# Editing a minibinder against a Lactobacillaceae NAD-dependent epimerase/dehydratase domain-containing protein

Target sequence: MTSKIILIGGNGYIGRSLTSAWAAIDPSAQFYVLSRSGHNQLEMPQIMNSAIDINDREAVSAEIPDQIDYIVDLVGRPEKDAATSIEVNDKPALLMKFLAETHHAKAMGFIGGRLGAKAFVNTKRTLIGQLQASSVPLAVVEPTLVYGADRQDSMTKMVPLLKIFGAVFPNMKPVKVETVVDELLTKLLQY

Starting binder sequence: SRPPTGAEIRRYEREIIRLMALNHEAAARVRQGIDVPANRRALREIYAAARRLIEEIGEHERN

The predicted pose of the binder on its target:
């Protein structure tokens, strides 16, 4: 049986890590990666990339199968402007909920967050509540500061110091992207 | 969001070290029973500053 997986914003850093880890577990899985650009640095025969407008639900629905197994919202960032925050945080999450319900997904995946501006943390908490009201189960991970395995980012030198900092200040320890992805996969695949 | 500059990285490293040192000192005074209400207030303020620093560092990340 071939799993059909929708990744909203799946072309980003966390999304590429999730796709790679998932494909390693299930080589027959098909990934429908939805983004504004439709561009994805990760190239695999299992990946279908589509440029989407989150405001056009009919057009989005036309880019994915009638029945899907899992859908994950990987879009979002802190934004001071409330209207922009709705566009980049709320609308992708609520699009996921709509597609999960109308395409009969087994589960939804979502990335919350414990750290960030108060407004962003509150936005994520509110969205988790709305997603939990769905008949489709929700798998949530709530990472702290996420850092990548590809050691070339500008924060790589700070990681050892941030680990010590996290030992001193509870709930602030940074987490590897692989750990976040593995936790999310474990939770999703229970359904 | 954008990667931090070299100057920003150096500032973050200094602040990390400073907050850990301040926390160590205040925590030790509480354990020793020295000015406990004042040092407990200092620990809360240090924690709030630590949280704000991690928030700022986290703004350089992208999804």
């Amino acid at each position: 049986m071939t799993s059909k997986i929708i990744l909203i914003g799946g072309n980003g850093y966390i999304g590429r890590s999730l796709t790679s880890a998932w494909a390693a577990i299930d080589p027959s899985a098909q990934f429908y990666v939805l983004s504004r650009s439709g561009h994805n640095q990760l190239e695999m025969p299992q990946i279908m990339n589509s440029a989407i407008d989150i405001n056009d639900r009919e057009a989005v629905s036309a880019e994915i199968p009638d029945q899907i197994d899992y859908i994950v919202d990987l879009v979002g960032r802190p934004e001071k402007d409330a209207a922009t925050s709705i566009e980049v945080n709320d609308k992708p999450a609520l699009l996921m909920k709509f597609l999960a319900e109308t395409h009969h997904a087994k589960a939804m995946g979502f990335i919350g967050g414990r750290l960030g501006a108060k407004a962003f943390v509150n936005t994520k908490r509110t969205l988790i509540g709305q997603l939990q009201a769905s008949s489709v189960p929700l798998a949530v991970v709530e990472p702290t500061l996420v850092y990548g395995a590809d050691r070339q980012d500008s924060m790589t030198k700070m990681v050892p110091l941030l680990k010590i900092f996290g030992a001193v200040f509870p709930n602030m320890k940074p987490v590897k992207v692989e750990t976040v992805v593995d936790e999310l996969l474990t939770k999703l695949l229970q359904y | 969001s954008r990667p931090p500059t070299g100057a920003e990285i150096r500032r973050y490293e200094r602040e990390i070290i400073r907050l850990m040192a301040l926390n160590h000192e205040a925590a030790a005074r509480v354990r020793q029973g020295i000015d406990v209400p004042a040092n407990r207030r200092a620990l809360r303020e240090i924690y709030a500053a630590a949280r704000r620093l991690i928030e700022e560092i986290g703004e350089h990340e992208r999804n």

Every structure here, and every gain, loss or tie, came from computation rather than measurement.

## R51I

With R51I, in the binder's second helix, the design ranked worse than the starting sequence, which remained the reference. Arg51 had donated a hydrogen bond to the backbone of target Arg114 and rested against target Met172. Isoleucine is shorter and has no side-chain donor, so losing that bond may have mattered. The edited design could not be placed reliably on the target, however, leaving its contacts unknown.

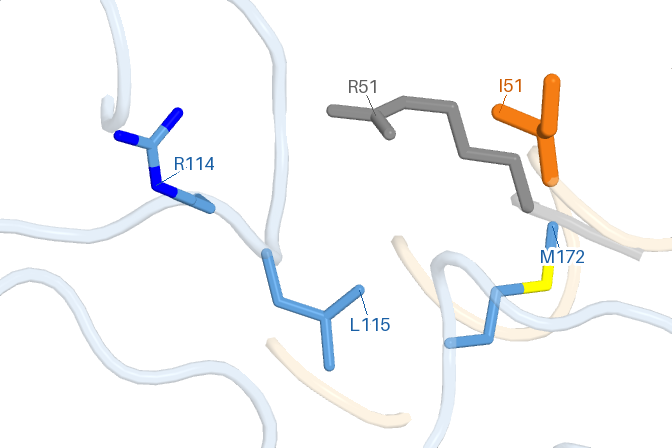
R51I with target Arg114, Leu115 and Met172, showing the old side chain in gray, the new one in orange and target residues in blue. In every panel, a dashed line is a polar contact in that particular model; the text counts only contacts that most of the models share.

## P3E

Predicted binding was improved by P3E, in the binder's N-terminal loop, and this design became the reference. Pro3 had only grazed target Ser154, whereas Glu3 hydrogen-bonded to it and lay against target Asp153. The backbone of binder Ser1 also gained a hydrogen bond to target Glu79. These polar links apparently outweighed both the like charge on Asp153 and the loss of some packing against target Met155, Met158 and Leu162.

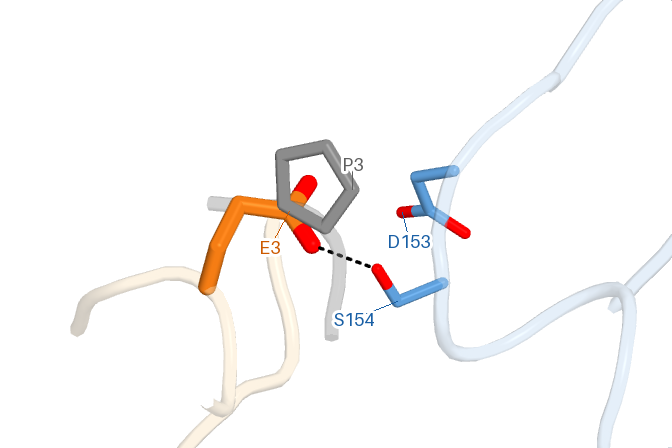
P3E beside target Asp153 and Ser154.

## I54F

I54F, in helix 2, left predicted binding essentially unchanged and was not kept. Ile54 had touched target Leu115, Leu145, Phe165 and Met172. The phenylalanine retained Leu115 and Met172 but exchanged the others for target Thr144, while binder Ile16 and Arg51 picked up target Leu162 and Met172, respectively. The larger hydrophobic side chain seems to have redistributed the packing without a net benefit.

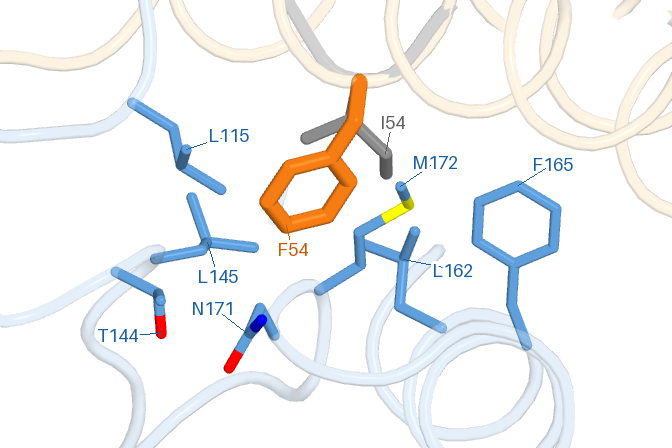
I54F among target Leu115, Thr144, Leu145, Phe165 and Met172.

## A50W

The design carrying A50W, also in helix 2, ranked far worse than the reference. The methyl group of Ala50 had nestled among target Phe165, Phe169 and Met172. No trustworthy bound arrangement emerged for the tryptophan version, so there were no new contacts to inspect. A likely explanation is that the helix sat too close to this hydrophobic patch to leave room for an indole ring.

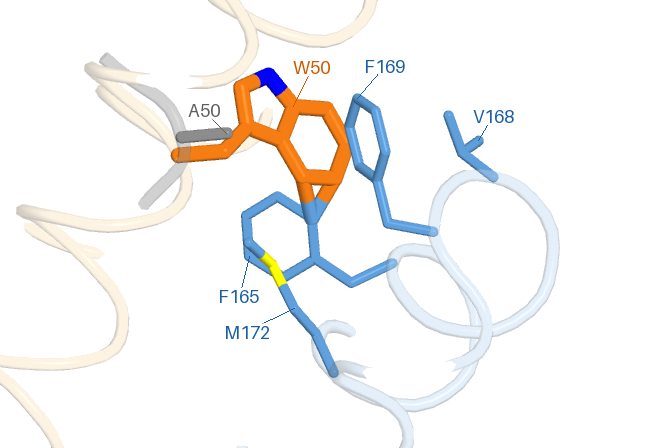
A50W with target Phe165, Val168, Phe169 and Met172.

## Y47R

Y47R reduced predicted binding, so the tyrosine stayed. From helix 2, Tyr47 had lain against target Phe169 and Met172, while arginine reached only Phe169. Elsewhere, binder Pro4 lost target Ser154 and binder Asn63 gained target Gly76. A flexible, charged side chain probably covered the nonpolar patch less well than an aromatic ring had.

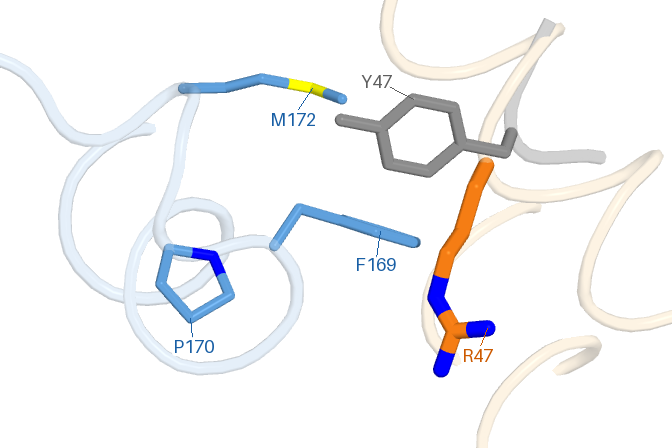
Y47R near target Phe169, Pro170 and Met172.

## N63Y

N63Y, at the binder's C-terminus, ranked better, making P3E+N63Y the reference. Asn63 had formed a hydrogen bond to the backbone of target Leu74. Tyr63 instead settled among target Ile14, Gly76, Ile111, Phe120 and Lys124, and hydrogen-bonded to the backbone of target Gly112. Its own backbone paired with that of target Tyr13 and Ile14, and farther away binder Ile16 regained target Leu162.

Tyrosine plausibly suited this pocket because its ring could fill a largely hydrophobic space while its hydroxyl found a polar partner, turning the end of the chain into an anchor.

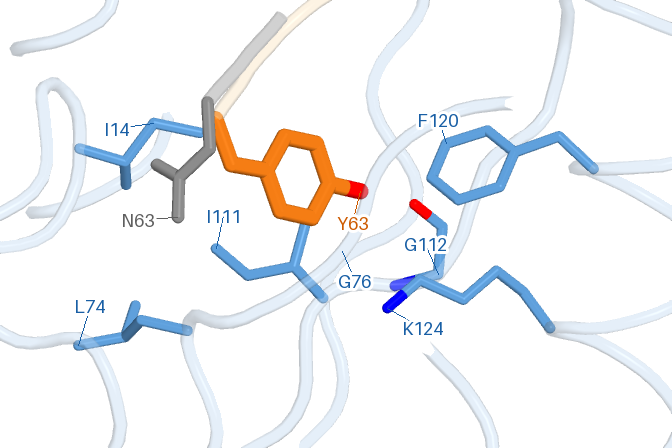
N63Y among target Ile14, Leu74, Gly76, Ile111, Gly112, Phe120 and Lys124.

## Y63S

Predicted binding was sharply reduced by Y63S, and the reference kept Tyr63. Serine made only glancing contact with target Gly12, Tyr13, Leu74, Val75 and Gly76, with none of the tyrosine's packing or hydrogen bonds. At the other end of the binder, Ser1 lost its bonds to target Pro78 and Glu79. A hydroxyl alone was evidently no substitute, presumably because the ring supplied both the bulk and the reach.

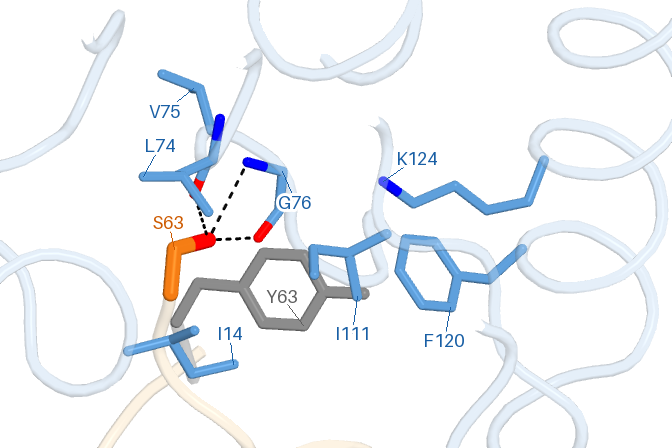
Y63S with target Ile14, Leu74, Val75, Gly76, Ile111 and Phe120.

## E55K

The charge reversal E55K, in helix 2, ranked worse and was dropped. Glu55 had sat against target Gly116, whereas lysine merely brushed Gly116 and Ala117. Binder Arg51 shifted from target Leu115 to Met172, binder Ile54 lost target Leu145, and the salt bridge between binder Glu59 and target Lys80 disappeared. This stretch of the target includes Arg114 and Lys118, so it may prefer an acidic neighbor, although Glu55 itself had shown no salt bridge.

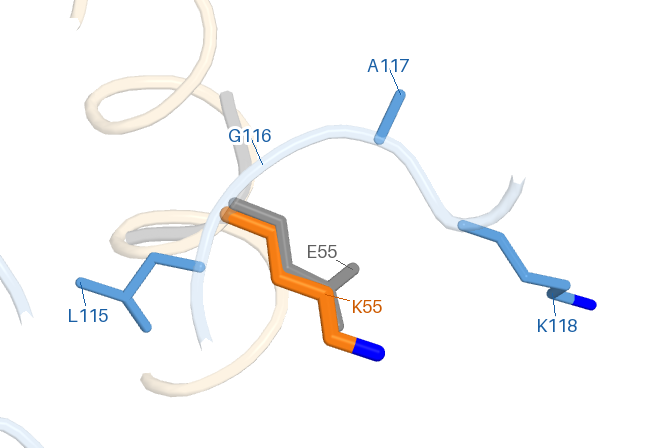
E55K alongside target Leu115, Gly116, Ala117 and Lys118.

## Y47D

With Y47D, predicted binding was reduced relative to the reference. There, Tyr47 had contacted target Phe169 and Met172 and donated a hydrogen bond to the backbone of target Pro170. The short aspartate hardly reached the hydrophobic pair and lost the bond. Since arginine had also ranked worse here, the missing ring is a likelier cause than the sign of the charge.

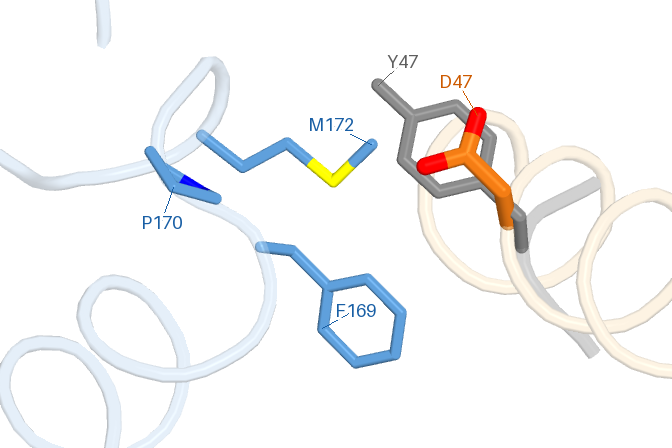
Y47D next to target Phe169, Pro170 and Met172.

## E13Y

E13Y, in the binder's first helix, ranked worse and was not carried forward. Glu13 had touched target Leu161. The tyrosine kept that contact, added target Met158 and hydrogen-bonded to the backbone of target Lys157. Meanwhile, binder Ile16 lost target Leu162, binder Ile17 lost target Leu161, and binder Glu59 lost its salt bridge to target Lys80. The local gains do not explain the outcome, but the bulky ring may have won them at the expense of its neighbors' fit.

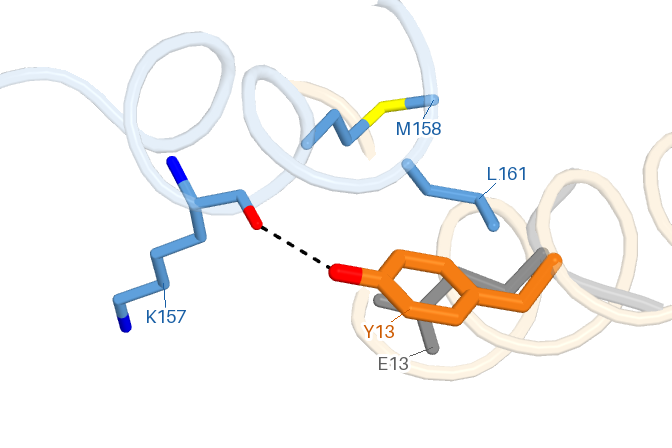
E13Y with target Lys157, Met158 and Leu161.

## E61V

E61V reduced predicted binding, leaving the reference as it was. In the binder's C-terminal loop, Glu61 had formed a salt bridge with target Arg151, hydrogen-bonded to the backbone of target Val146 and touched target Pro78. Valine offered only nonpolar contact with target Leu145. The backbone of binder Arg62 picked up a hydrogen bond to Arg151, but binder Ser1 lost its links to the target. The carboxylate's polar interactions appear to have been worth more than the replacement packing.

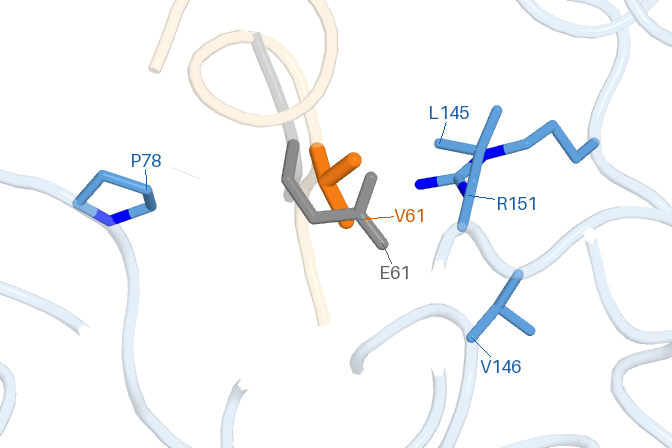
E61V among target Pro78, Leu145, Val146 and Arg151.

## Y63D

The Y63D design ranked worse than the reference. Aspartate lay against target Arg77 and formed a salt bridge with it, giving up the pocket around target Ile14, Ile111 and Phe120. The adjoining binder residues lost bonds too: Glu61 to the backbone of target Val146, and Arg62 to target Asp153. A new charge pair apparently could not make up for the vacated pocket.

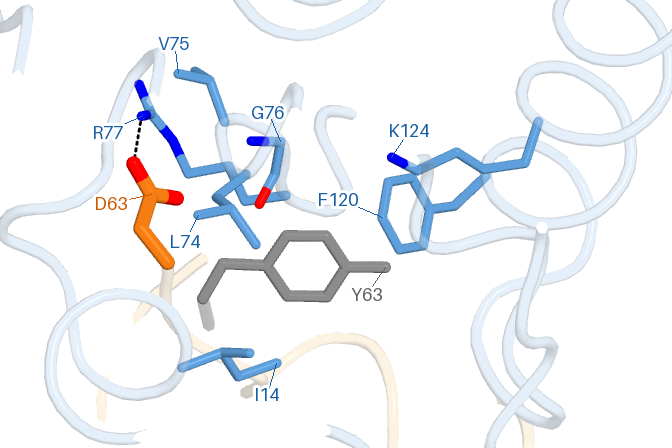
Y63D with target Ile14, Gly76, Arg77, Phe120 and Lys124.

## I16M

I16M, in helix 1, improved predicted binding, and P3E+I16M+N63Y became the reference. Methionine touched the same target residues as isoleucine had, namely Leu161, Leu162 and Phe165, so the contacts alone do not account for the gain. One possibility is that its unbranched, more flexible side chain conformed better to this hydrophobic face of the target helix. Methionine also generally favors a helical backbone more than isoleucine does.

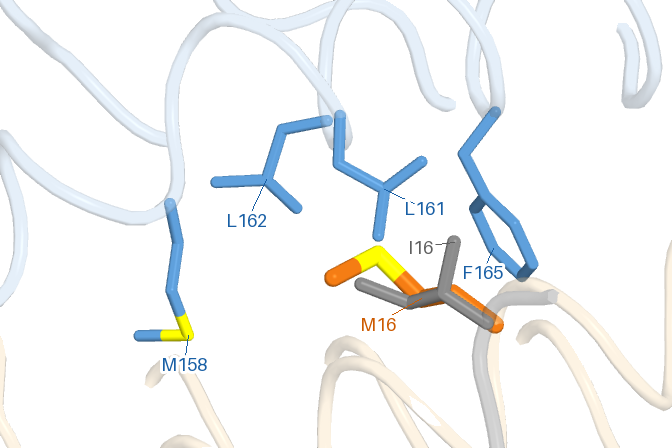
I16M beside target Met158, Leu161, Leu162 and Phe165.

## E55Q

Predicted binding was reduced with E55Q, so Glu55 was retained. Glutamine preserved the contact with target Gly116 and even added a hydrogen bond between their backbones. Binder Pro4 and His60 gained target Met155, but binder Arg51, Ile54 and Glu61 lost target Leu115, Leu145 and Pro78, respectively. Both lysine and glutamine had now removed the negative charge and cost packing against Leu115 and Leu145, which suggests that glutamate helped seat this part of helix 2.

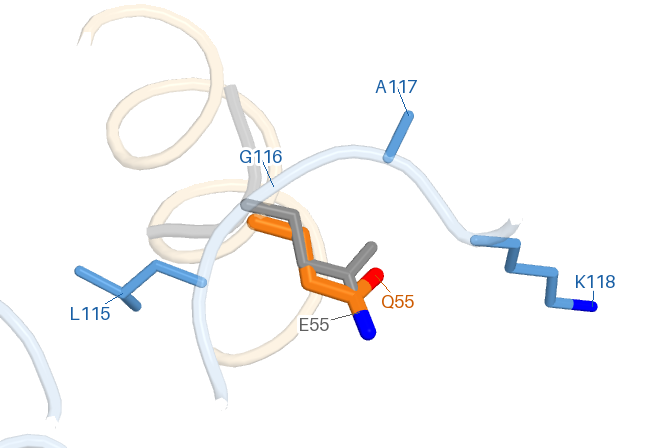
E55Q near target Leu115, Gly116, Ala117 and Lys118.

## Y63W

Y63W ranked about level with the reference, which kept its tyrosine. Tryptophan preserved the backbone pairing with target Tyr13 and Ile14 and the packing against target Ile14, Ile111 and Phe120. It added target Lys124 but lacked the contact with Gly76 and the hydrogen bond to Gly112, and binder Glu61 lost its salt bridge to target Arg151. Taken with the asparagine, serine and aspartate versions, this points to aromatic bulk as the main requirement, with the hydroxyl being dispensable.

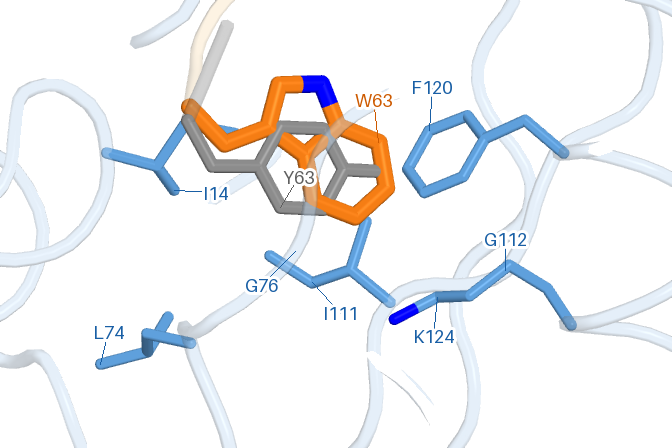
Y63W among target Ile14, Gly76, Ile111, Gly112, Phe120 and Lys124.

## I17V

After I17V, in helix 1, predicted binding was effectively unchanged, and the edit was not adopted. Valine touched target Leu161 just as isoleucine had. The extra carbon of isoleucine therefore seems to have contributed little.

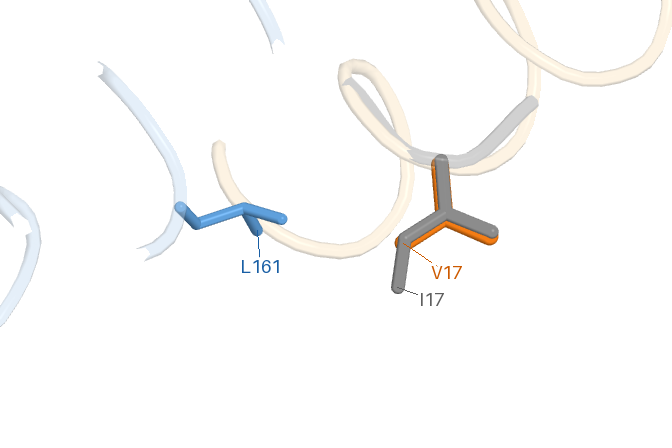
I17V next to target Leu161.

## I17R

I17R made no appreciable difference to predicted binding, and Ile17 stayed. Arginine also lay against target Leu161, while binder Tyr47 lost its packing contact with target Pro170. Position 17 probably sat at the rim of the interface, where arginine's aliphatic stem could meet the leucine and its charged tip could remain in water.

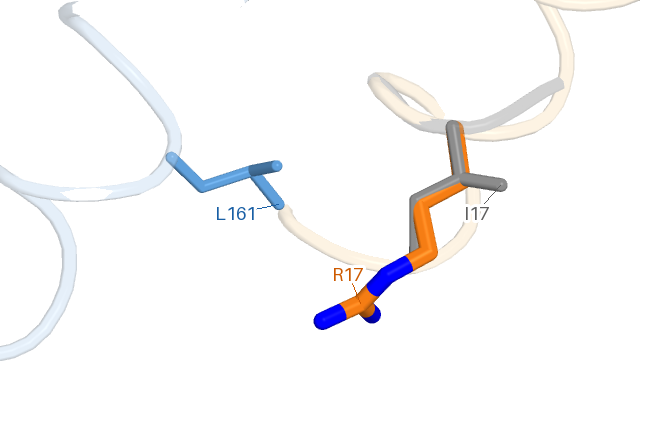
I17R with target Leu161.

## P3E+I16M+N63Y

The best design overall was P3E+I16M+N63Y. It ranked far better than the starting sequence, and its interface was predicted with confidence.

Final binder sequence: SREPTGAEIRRYEREMIRLMALNHEAAARVRQGIDVPANRRALREIYAAARRLIEEIGEHERY

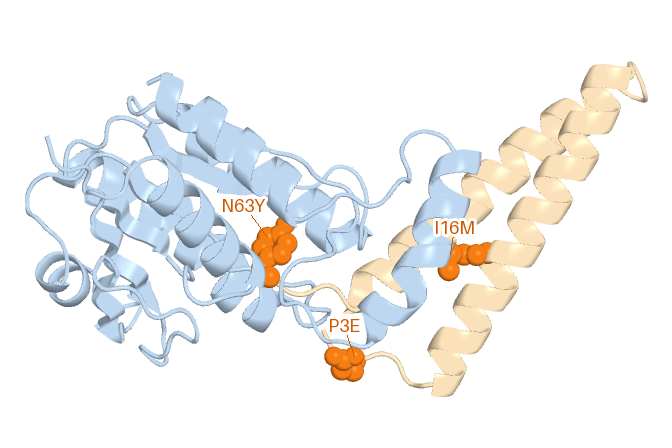
The whole final complex, with the target in pale blue, the binder in pale orange and the side chains of P3E+I16M+N63Y as orange spheres.

## What this target wants from a binder

The predictions favored two helices covering the target's hydrophobic surface from Met158 to Met172. On the binder, that meant methionine over isoleucine at position 16, tyrosine over a charged residue at 47, and a small alanine at 50. Position 54 accepted either isoleucine or phenylalanine, and position 17 tolerated changes in both size and charge. Binder Leu19, Met20 and Ile46 also lined this surface but were never varied.

Beyond the helices, the predictions favored a large aromatic residue at binder position 63, either tyrosine or tryptophan, in the pocket formed by target Ile14, Ile111 and Phe120. They also preferred glutamate at binder position 3 beside target Ser154, at 55 beside target Gly116, and at 61 near target Val146 and Arg151.

The edits most worth avoiding, by predicted binding, were tryptophan at binder position 50 and serine at 63. Aspartate at 63, arginine or aspartate at 47, isoleucine at 51, tyrosine at 13, and removal of the acid at 55 or 61 were also disfavored. As E13Y and E55Q showed, a design could gain a hydrogen bond at the edited residue and still rank worse, so a new contact is best judged alongside what happens to the rest of the interface.